How can a small protein recognize a surface where acidic side chains, which are costly to strip of water, lie among leucines, histidines and a tryptophan? This is the problem posed by a largely helical site on a Tsi6 domain-containing protein from Gammaproteobacteria, here paired with a 69-residue minibinder.

Target sequence: MTATDRLSLLQYEHLGLDDVAAAEFKVALGELRKLALGDRYEHHAALHLGDIAEAENRQQLDQTKNWGIGFLQGLTCAQTLTEEQVRALRGVFQAAAKRSLARMPG

Starting binder: SSPRVAGKVERMHEMIDYLRESGAISAKDAEEHKAKVDEIAAELEAAGKSDSDIIFALIPLRRQILAPL

Modelled complex:
């Protein structure tokens, strides 16, 4: 395990998420890591997943989803990831948003 | 301040302390980040914002701290 990998793992344990958000984030992070996008893309994507997991209402969820959409659009424009990789990442974000939405009243 | 907001501020401070202890940020940056967390939480509490809105407003600050790393 590299020093970068070790620091990245410890950072995710210290995102300050409550227990429910942390549990959802761990599921999403596992899905993200399977994509093997590389440390830089994984780092930024993980921050978005933490934000989505912390949303407490529909307005907050919509806002965190919109930040993630902007990130995905940036990846598409930069062409540093394949369209398949971006699509898979979008699926990870969508699954995280679905979990967060299911937790919300109404 | 409410227990929910105080708890989030403490978790943000713990994150910042972890980054300083691990060498990811300097002691100076850690103190500046903590001061900004405290300032934003206090300003929004004084403005009468809900606990949920205050906690959510700290999310962009977390990103500002972590994204460059």
């Amino acid at each position: 395990m590299t020093a970068t990998d070790r620091l990245s793992l410890l950072q995710y344990e210290h995102l300050g998420l409550d227990d429910v958000a942390a549990a959802e984030f761990k599921v999403a992070l596992g899905e993200l890591r399977k994509l093997a996008l590389g440390d830089r893309y994984e780092h930024h994507a993980a921050l978005h997943l933490g934000d989505i997991a912390e949303a407490e209402n529909r307005q907050q969820l919509d806002q965190t989803k919109n930040w993630g959409i902007g990130f995905l659009q940036g990846l598409t424009c930069a062409q540093t990831l394949t369209e398949e990789q971006v699509r898979a990442l979008r699926g990870v974000f969508q699954a995280a948003a679905k979990r967060s939405l299911a937790r919300m009243p109404g | 301040s409410s227990p929910r907001v105080a708890g989030k501020v403490e978790r943000m401070h713990e994150m910042i302390d972890y980054l300083r202890e691990s060498g990811a940020i300097s002691a100076k940056d850690a103190e500046e980040h903590k001061a900004k967390v405290d300032e934003i939480a206090a300003e929004l509490e004084a403005a009468g914002k809900s606990d949920s809105d205050i906690i959510f407003a700290l999310i962009p600050l977390r990103r500002q701290i972590l994204a460059p790393l």

Every structure and outcome here reflects a computational prediction of the interface, and none is a laboratory measurement.

At the start, binder helix 1 lies by target H14, G16, E54 and E56, while helix 3 runs across target L47, D51, E54, Q60 and W67. Each candidate is made from the current lead, initially the starting binder, and its substitutions are kept only if it becomes the new lead.

## Candidate 1: K28 and A67

With K28->E and A67->M, computed binding is essentially unchanged. Position 28, in helix 2, has no lasting target contact with either charge. In helix 3, methionine rests against target H44 and L47, which alanine only grazes, but the added contact brings no evident net gain.

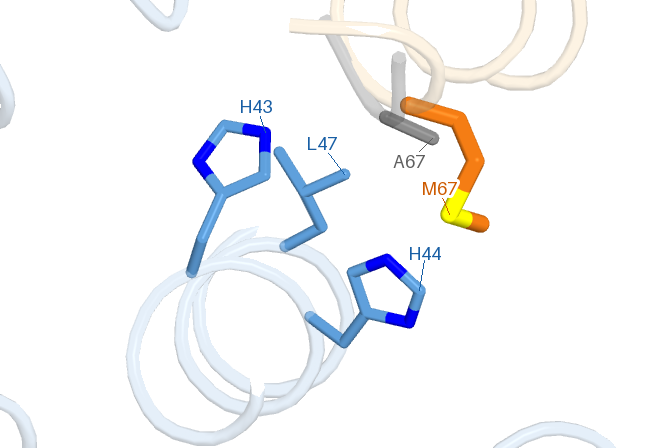
A67->M beside target H43, H44 and L47, with the old side chain gray, the new one orange and target residues blue. Throughout, dashed lines are the polar contacts of just the one model drawn; some don't hold up in repeat predictions, and the text doesn't count them.

## Candidate 2: R4 and R11

The pair R4->A and R11->V scores below the current lead. In helix 1, A4 loses the salt bridge to target E56, and V11 trades a hydrogen bond to the target G16 backbone for packing against target H14. Binder R62 also loses its bond to the target L15 backbone. Nonpolar contact seems a poor replacement for these polar links.

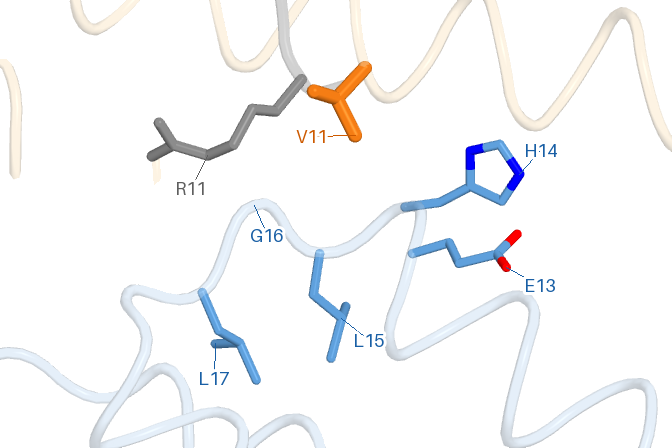
R11->V near target H14, L15 and G16.

## Candidate 3: S52 and A67

Computed binding goes down sharply with S52->L and A67->Q, at opposite ends of helix 3. The serine hydroxyl hydrogen-bonds to target E56 and Q60; leucine keeps the backbone bond to Q60 but offers the carboxylate only hydrocarbon. Q67 lies against target H44, and binder R63 loses its hydrogen bond to target H48. The missing hydroxyl is a plausible cause, though not an isolated one.

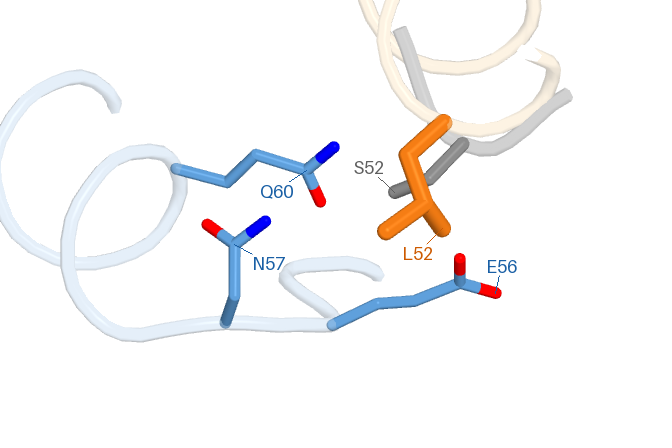
S52->L with target E56, N57 and Q60.

## Candidate 4: Y18 and F56

Combining Y18->D with F56->W is computed to be unfavorable. In helix 1, aspartate hydrogen-bonds to target H14 but gives up tyrosine's packing against target L7, L10 and H14. In helix 3, tryptophan keeps much of phenylalanine's footprint and hydrogen-bonds to target Q63, yet binder I59 loses contact with target D51 and W67. Either lost packing or crowding by the larger ring could be responsible.

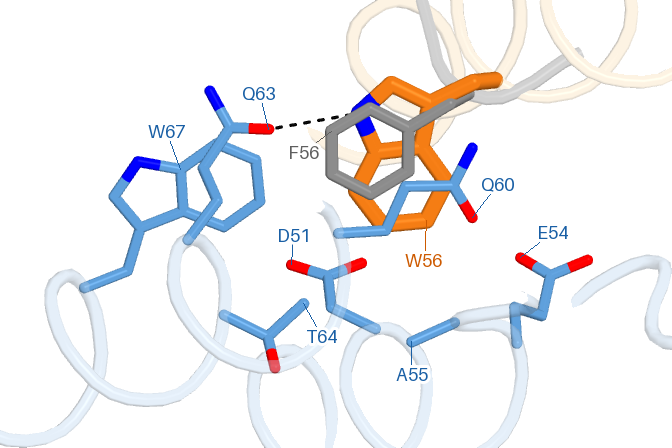
F56->W among target A55, Q60, Q63, T64 and W67.

## Candidate 5: S52 and A67

S52->E with A67->P comes out far behind in the prediction. Glutamate gains a hydrogen bond to target N57, but loses the hydroxyl's bonds and puts negative charge beside target E56. Proline touches target R6, while neighboring binder L66 lets go of target H43 and L47. Charge repulsion and a disturbed helix end may both contribute.

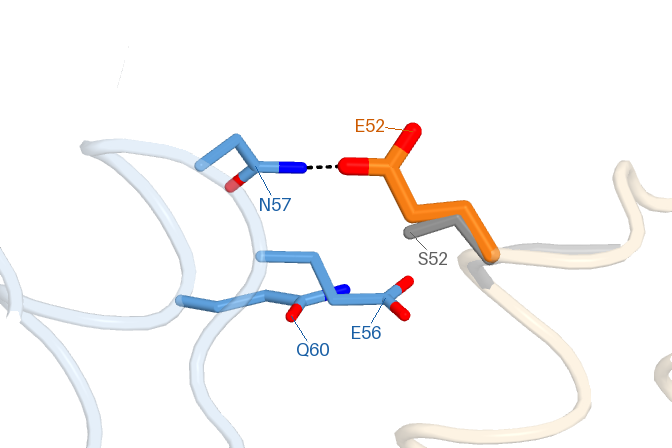
S52->E beside target E56, N57 and Q60.

## Candidate 6: S50 and I59

With S50->T and I59->K, computed binding goes up, and this candidate becomes the current lead. Loop position 50 has no persistent target contact before or after. In helix 3, isoleucine presses hydrocarbon against target D51, E54 and W67; lysine still lies along D51 and W67 and adds a salt bridge to E54. A nonpolar stem with a charged tip suits this mixed patch and probably explains the gain, although T50 is not tested separately.

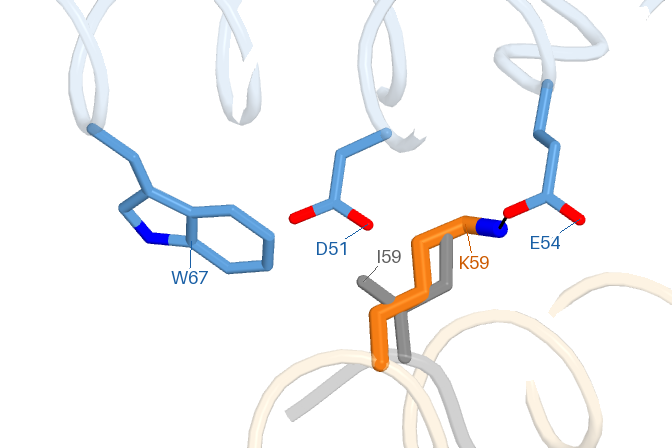
I59->K with target D51, E54 and W67.

## Candidate 7: P60 and L69

P60->V together with L69->I is expected to reduce affinity greatly. Proline, in helix 3, sits against target W67, which valine hardly reaches, and binder K59 loses both its W67 contact and its salt bridge to target E54. Terminal residue 69 only brushes the target in either form, so disruption around W67 is the likelier explanation.

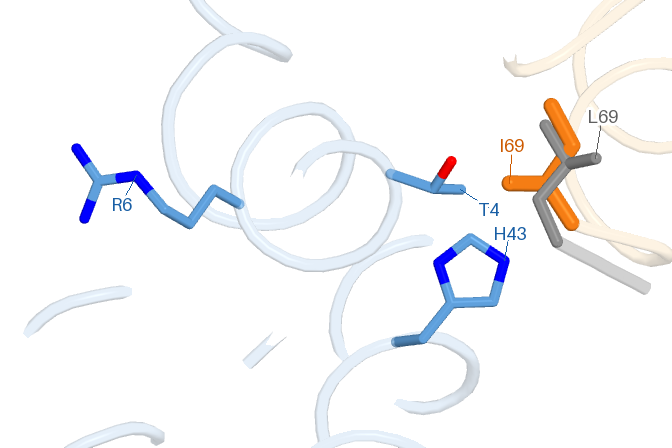
L69->I near target T4, R6 and H43.

## Candidate 8: K59 and L66

The candidate carrying K59->Q and L66->V scores about level with the current lead. Glutamine replaces the salt bridge to target E54 with a hydrogen bond. Valine, late in helix 3, keeps the contacts with target H43 and L47 and reaches target L10. A neutral polar partner for E54 may suffice, unless the substitutions offset each other.

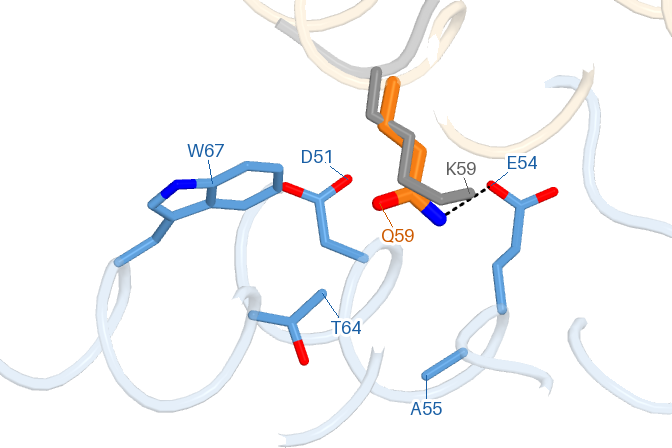
K59->Q among target D51, E54 and W67.

## Candidate 9: D53 and P68

D53->E and P68->E come out behind in the prediction. The original residues, near either end of helix 3, skim target Q60 and R40 respectively, and neither glutamate holds a contact. Binder S52 loses its backbone hydrogen bond to Q60. Added negative charge may be unwelcome near an acidic site, but the contacts offer no firm explanation.

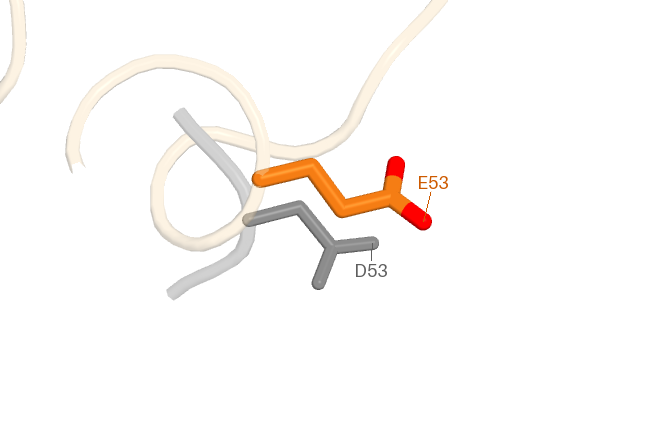
D53->E, with no target residue near enough to be drawn.

## Candidate 10: R4 and A67

Computed binding goes down with R4->K and A67->H. Lysine preserves the salt bridge to target E56. In the current lead, the A67 backbone hydrogen-bonds to target R40 and H43; histidine bonds to target R40 and H44, and binder L66 loses its backbone bond to H43. Weaker anchoring of the helix end may be the cost, though lysine could share the blame.

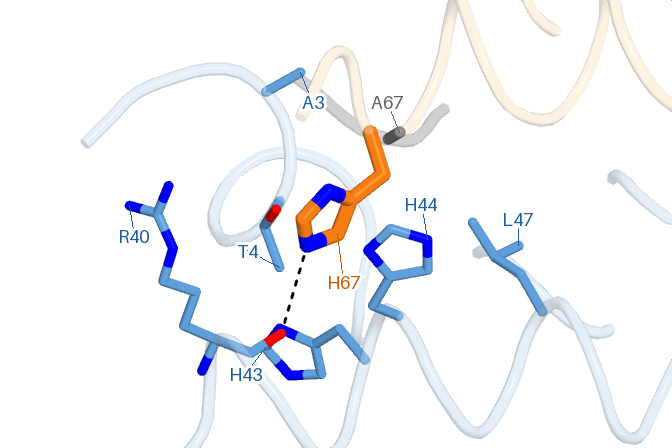
A67->H beside target R40, H43, H44 and L47.

## Candidate 11: Y18 and R63

Y18->H paired with R63->P scores below the current lead. Proline removes the salt bridge to target D51 and the contact with target W67, and probably strains helix 3 because it lacks a backbone NH. The binder shifts on the target, with residue 18 moving from target H14 to L9 and Y12. New salt bridges form elsewhere, but binder R62 loses its bridge to target E54.

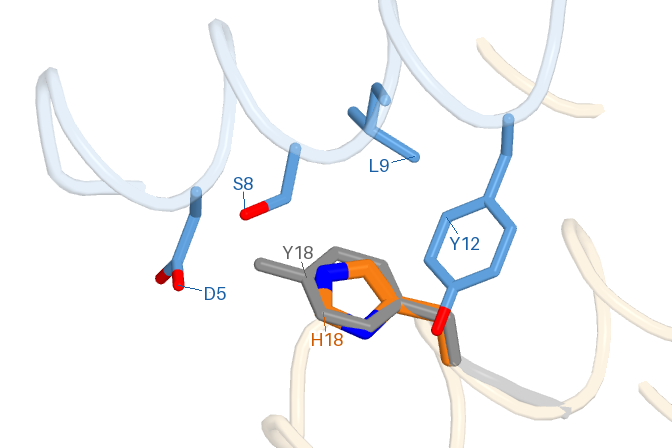
Y18->H near target L9 and Y12, with the old binder laid onto the new pose.

## Candidate 12: R62 and A67

The combination of R62->Y and A67->N is expected to reduce affinity. From helix 3, arginine pairs with target D51 and E54 and hydrogen-bonds to the target L15 backbone; tyrosine merely leans on target L47. N67 also loses alanine's backbone bonds. Binder K59 picks up a bridge to D51, apparently without making up the difference.

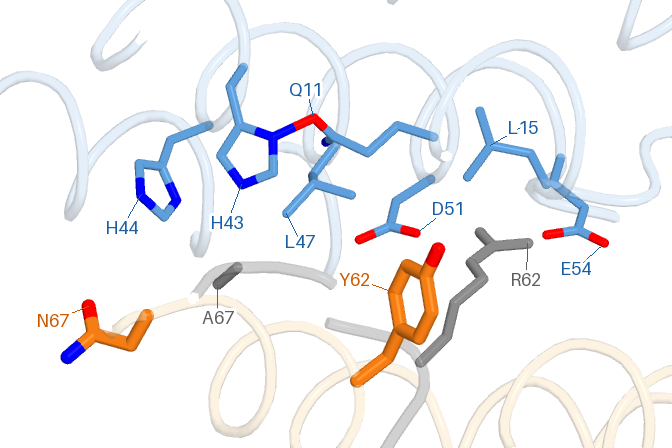
R62->Y and A67->N with target L15, H43, H44, L47, D51 and E54.

## Candidate 13: R11 and S52

Introducing R11->Q and S52->A is computed to be unfavorable. R11 makes only glancing contact in the current lead, as does its replacement, although binder M15 slips off target H14. Alanine forfeits serine's hydrogen bonds to target E56 and Q60, suggesting that small size alone is not enough at position 52.

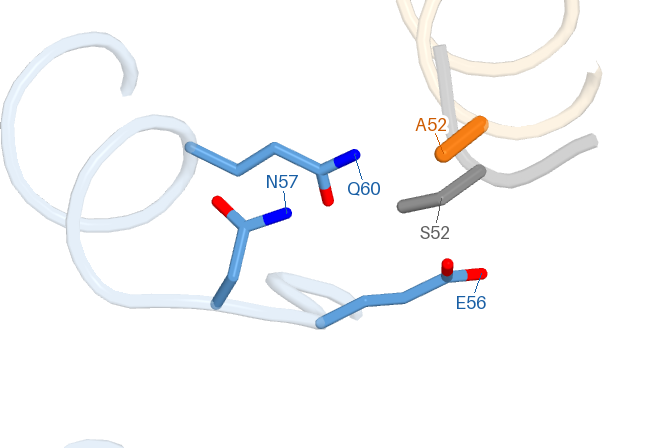
S52->A near target E56, N57 and Q60.

## Candidate 14: M15 and L66

M15->F and L66->A leave computed binding about where it is. In helix 1, phenylalanine takes over methionine's contact with target H14. Alanine gives up close packing with target L47 and the backbone bond to target H43, while binder L69 settles against H43. The leucine at 66 appears dispensable, at least in this combination.

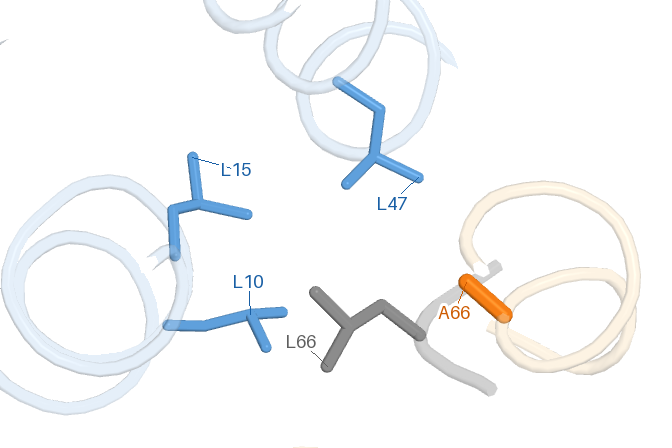
L66->A with target L10, L15 and L47.

## Candidate 15: S52 and R62

With S52->Y and R62->K, the design scores far below the current lead. Tyrosine reaches target Q59, Q60 and Q63 but abandons serine's hydrogen bonds, and binder P60 parts from target W67. Lysine retains the bridges to target D51 and E54 but not arginine's hold on target L15. Either substitution could contribute, even though charge is conserved.

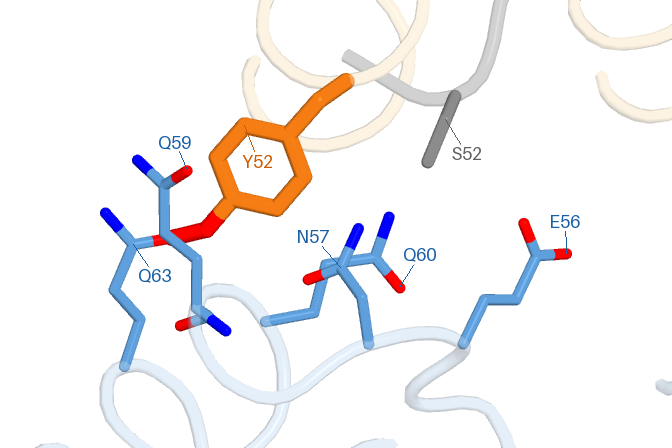
S52->Y among target E56, Q59, Q60 and Q63.

## Candidate 16: R63 and A67

R63->V plus A67->H is computed to be strongly unfavorable. Short, uncharged valine reaches neither target D51 nor W67. Histidine makes only marginal contact, and the backbone hydrogen bonds from binder positions 66 and 67 disappear. The drop exceeds that of candidate 10, which also carries H67, hinting that R63 matters in its own right.

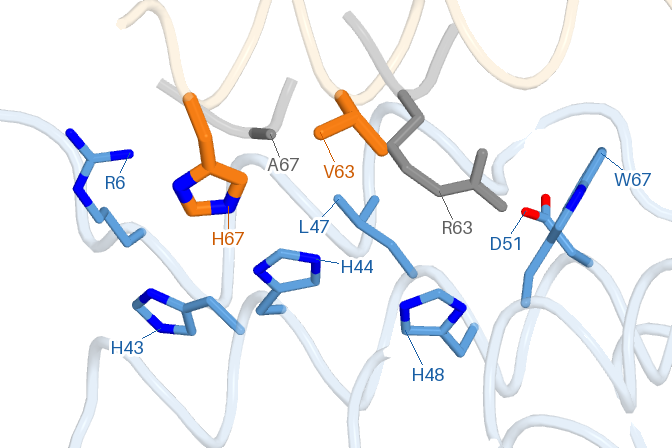
R63->V and A67->H with target H43, H44, L47, D51 and W67.

## Candidate 17: K8 and P68

K8->R and P68->L come out ahead in the prediction, and both pass into the current lead. In helix 1, arginine keeps the salt bridge to target E54 and hydrogen-bonds to the backbone of target L15 instead of G16. Binder K59 gains a bridge to target D51, and binder R63 meets target L47. Arginine's broad guanidinium group may organize this network better. L68 has no stable target contact, but replacing proline could steady the helix end.

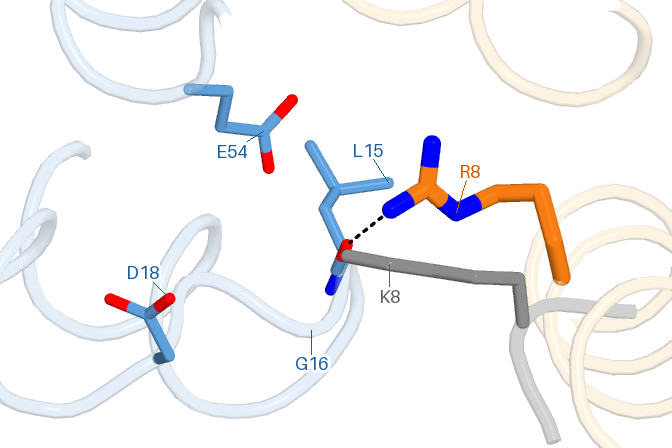
K8->R beside target L15, G16, D18 and E54.

## Candidate 18: S52 and K59

Computed binding goes down steeply with S52->Y and K59->N. The binder cannot be placed reliably, so its new contacts are unknown. The substitutions remove the serine that bonds to target E56 and Q60 and the lysine that bridges target D51 and E54, and either loss could matter.

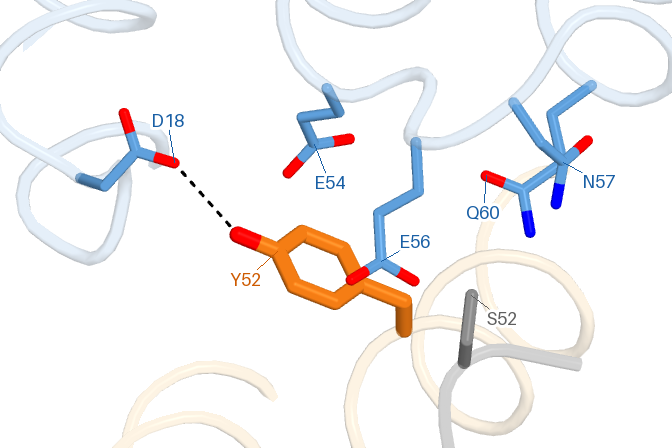
S52->Y with target E54, E56, N57 and Q60.

## What the site asks of a binder

The best design is candidate 17, which carries K8->R, S50->T, I59->K and P68->L. It scores far above the starting binder, and its interface is predicted with confidence.

Final binder: SSPRVAGRVERMHEMIDYLRESGAISAKDAEEHKAKVDEIAAELEAAGKTDSDIIFALKPLRRQILALL

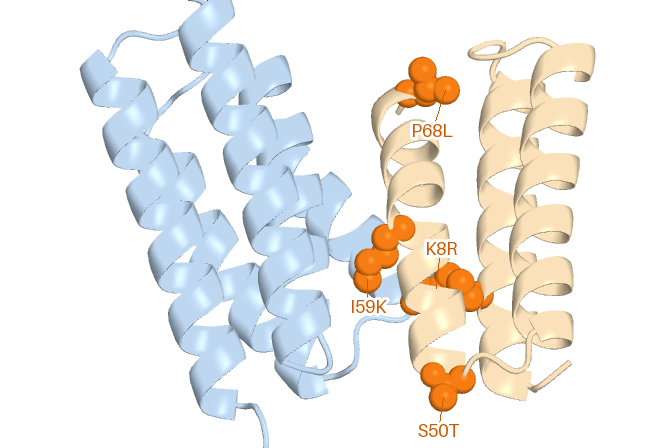
The final complex, with the target pale blue, the binder pale orange and side chains that differ from the start shown as orange spheres.

The predictions favor long, positively charged side chains facing the target's acids: binder R4 at E56, R8 at E54, K59 and R62 at both D51 and E54, and R63 at D51. Several also lie against target leucines or W67, serving both sides of the site's chemistry. Binder F56 and P60 supply nonpolar rings against W67. At position 52 the preference is for serine, whose small hydroxyl group bonds to target E56 and Q60; every candidate replacing it falls behind.

Binder M15, L66 and L69 add nonpolar contact around target L10 and L47. There appears to be room for phenylalanine at 15, smaller nonpolar residues at 66 and glutamine at 59.

Because substitutions come in pairs, these single-position preferences remain inferences. The predictions disfavor bulky or acidic residues at 52, removal of the interface arginines, disturbed packing around target W67, and polar residues or proline at 67.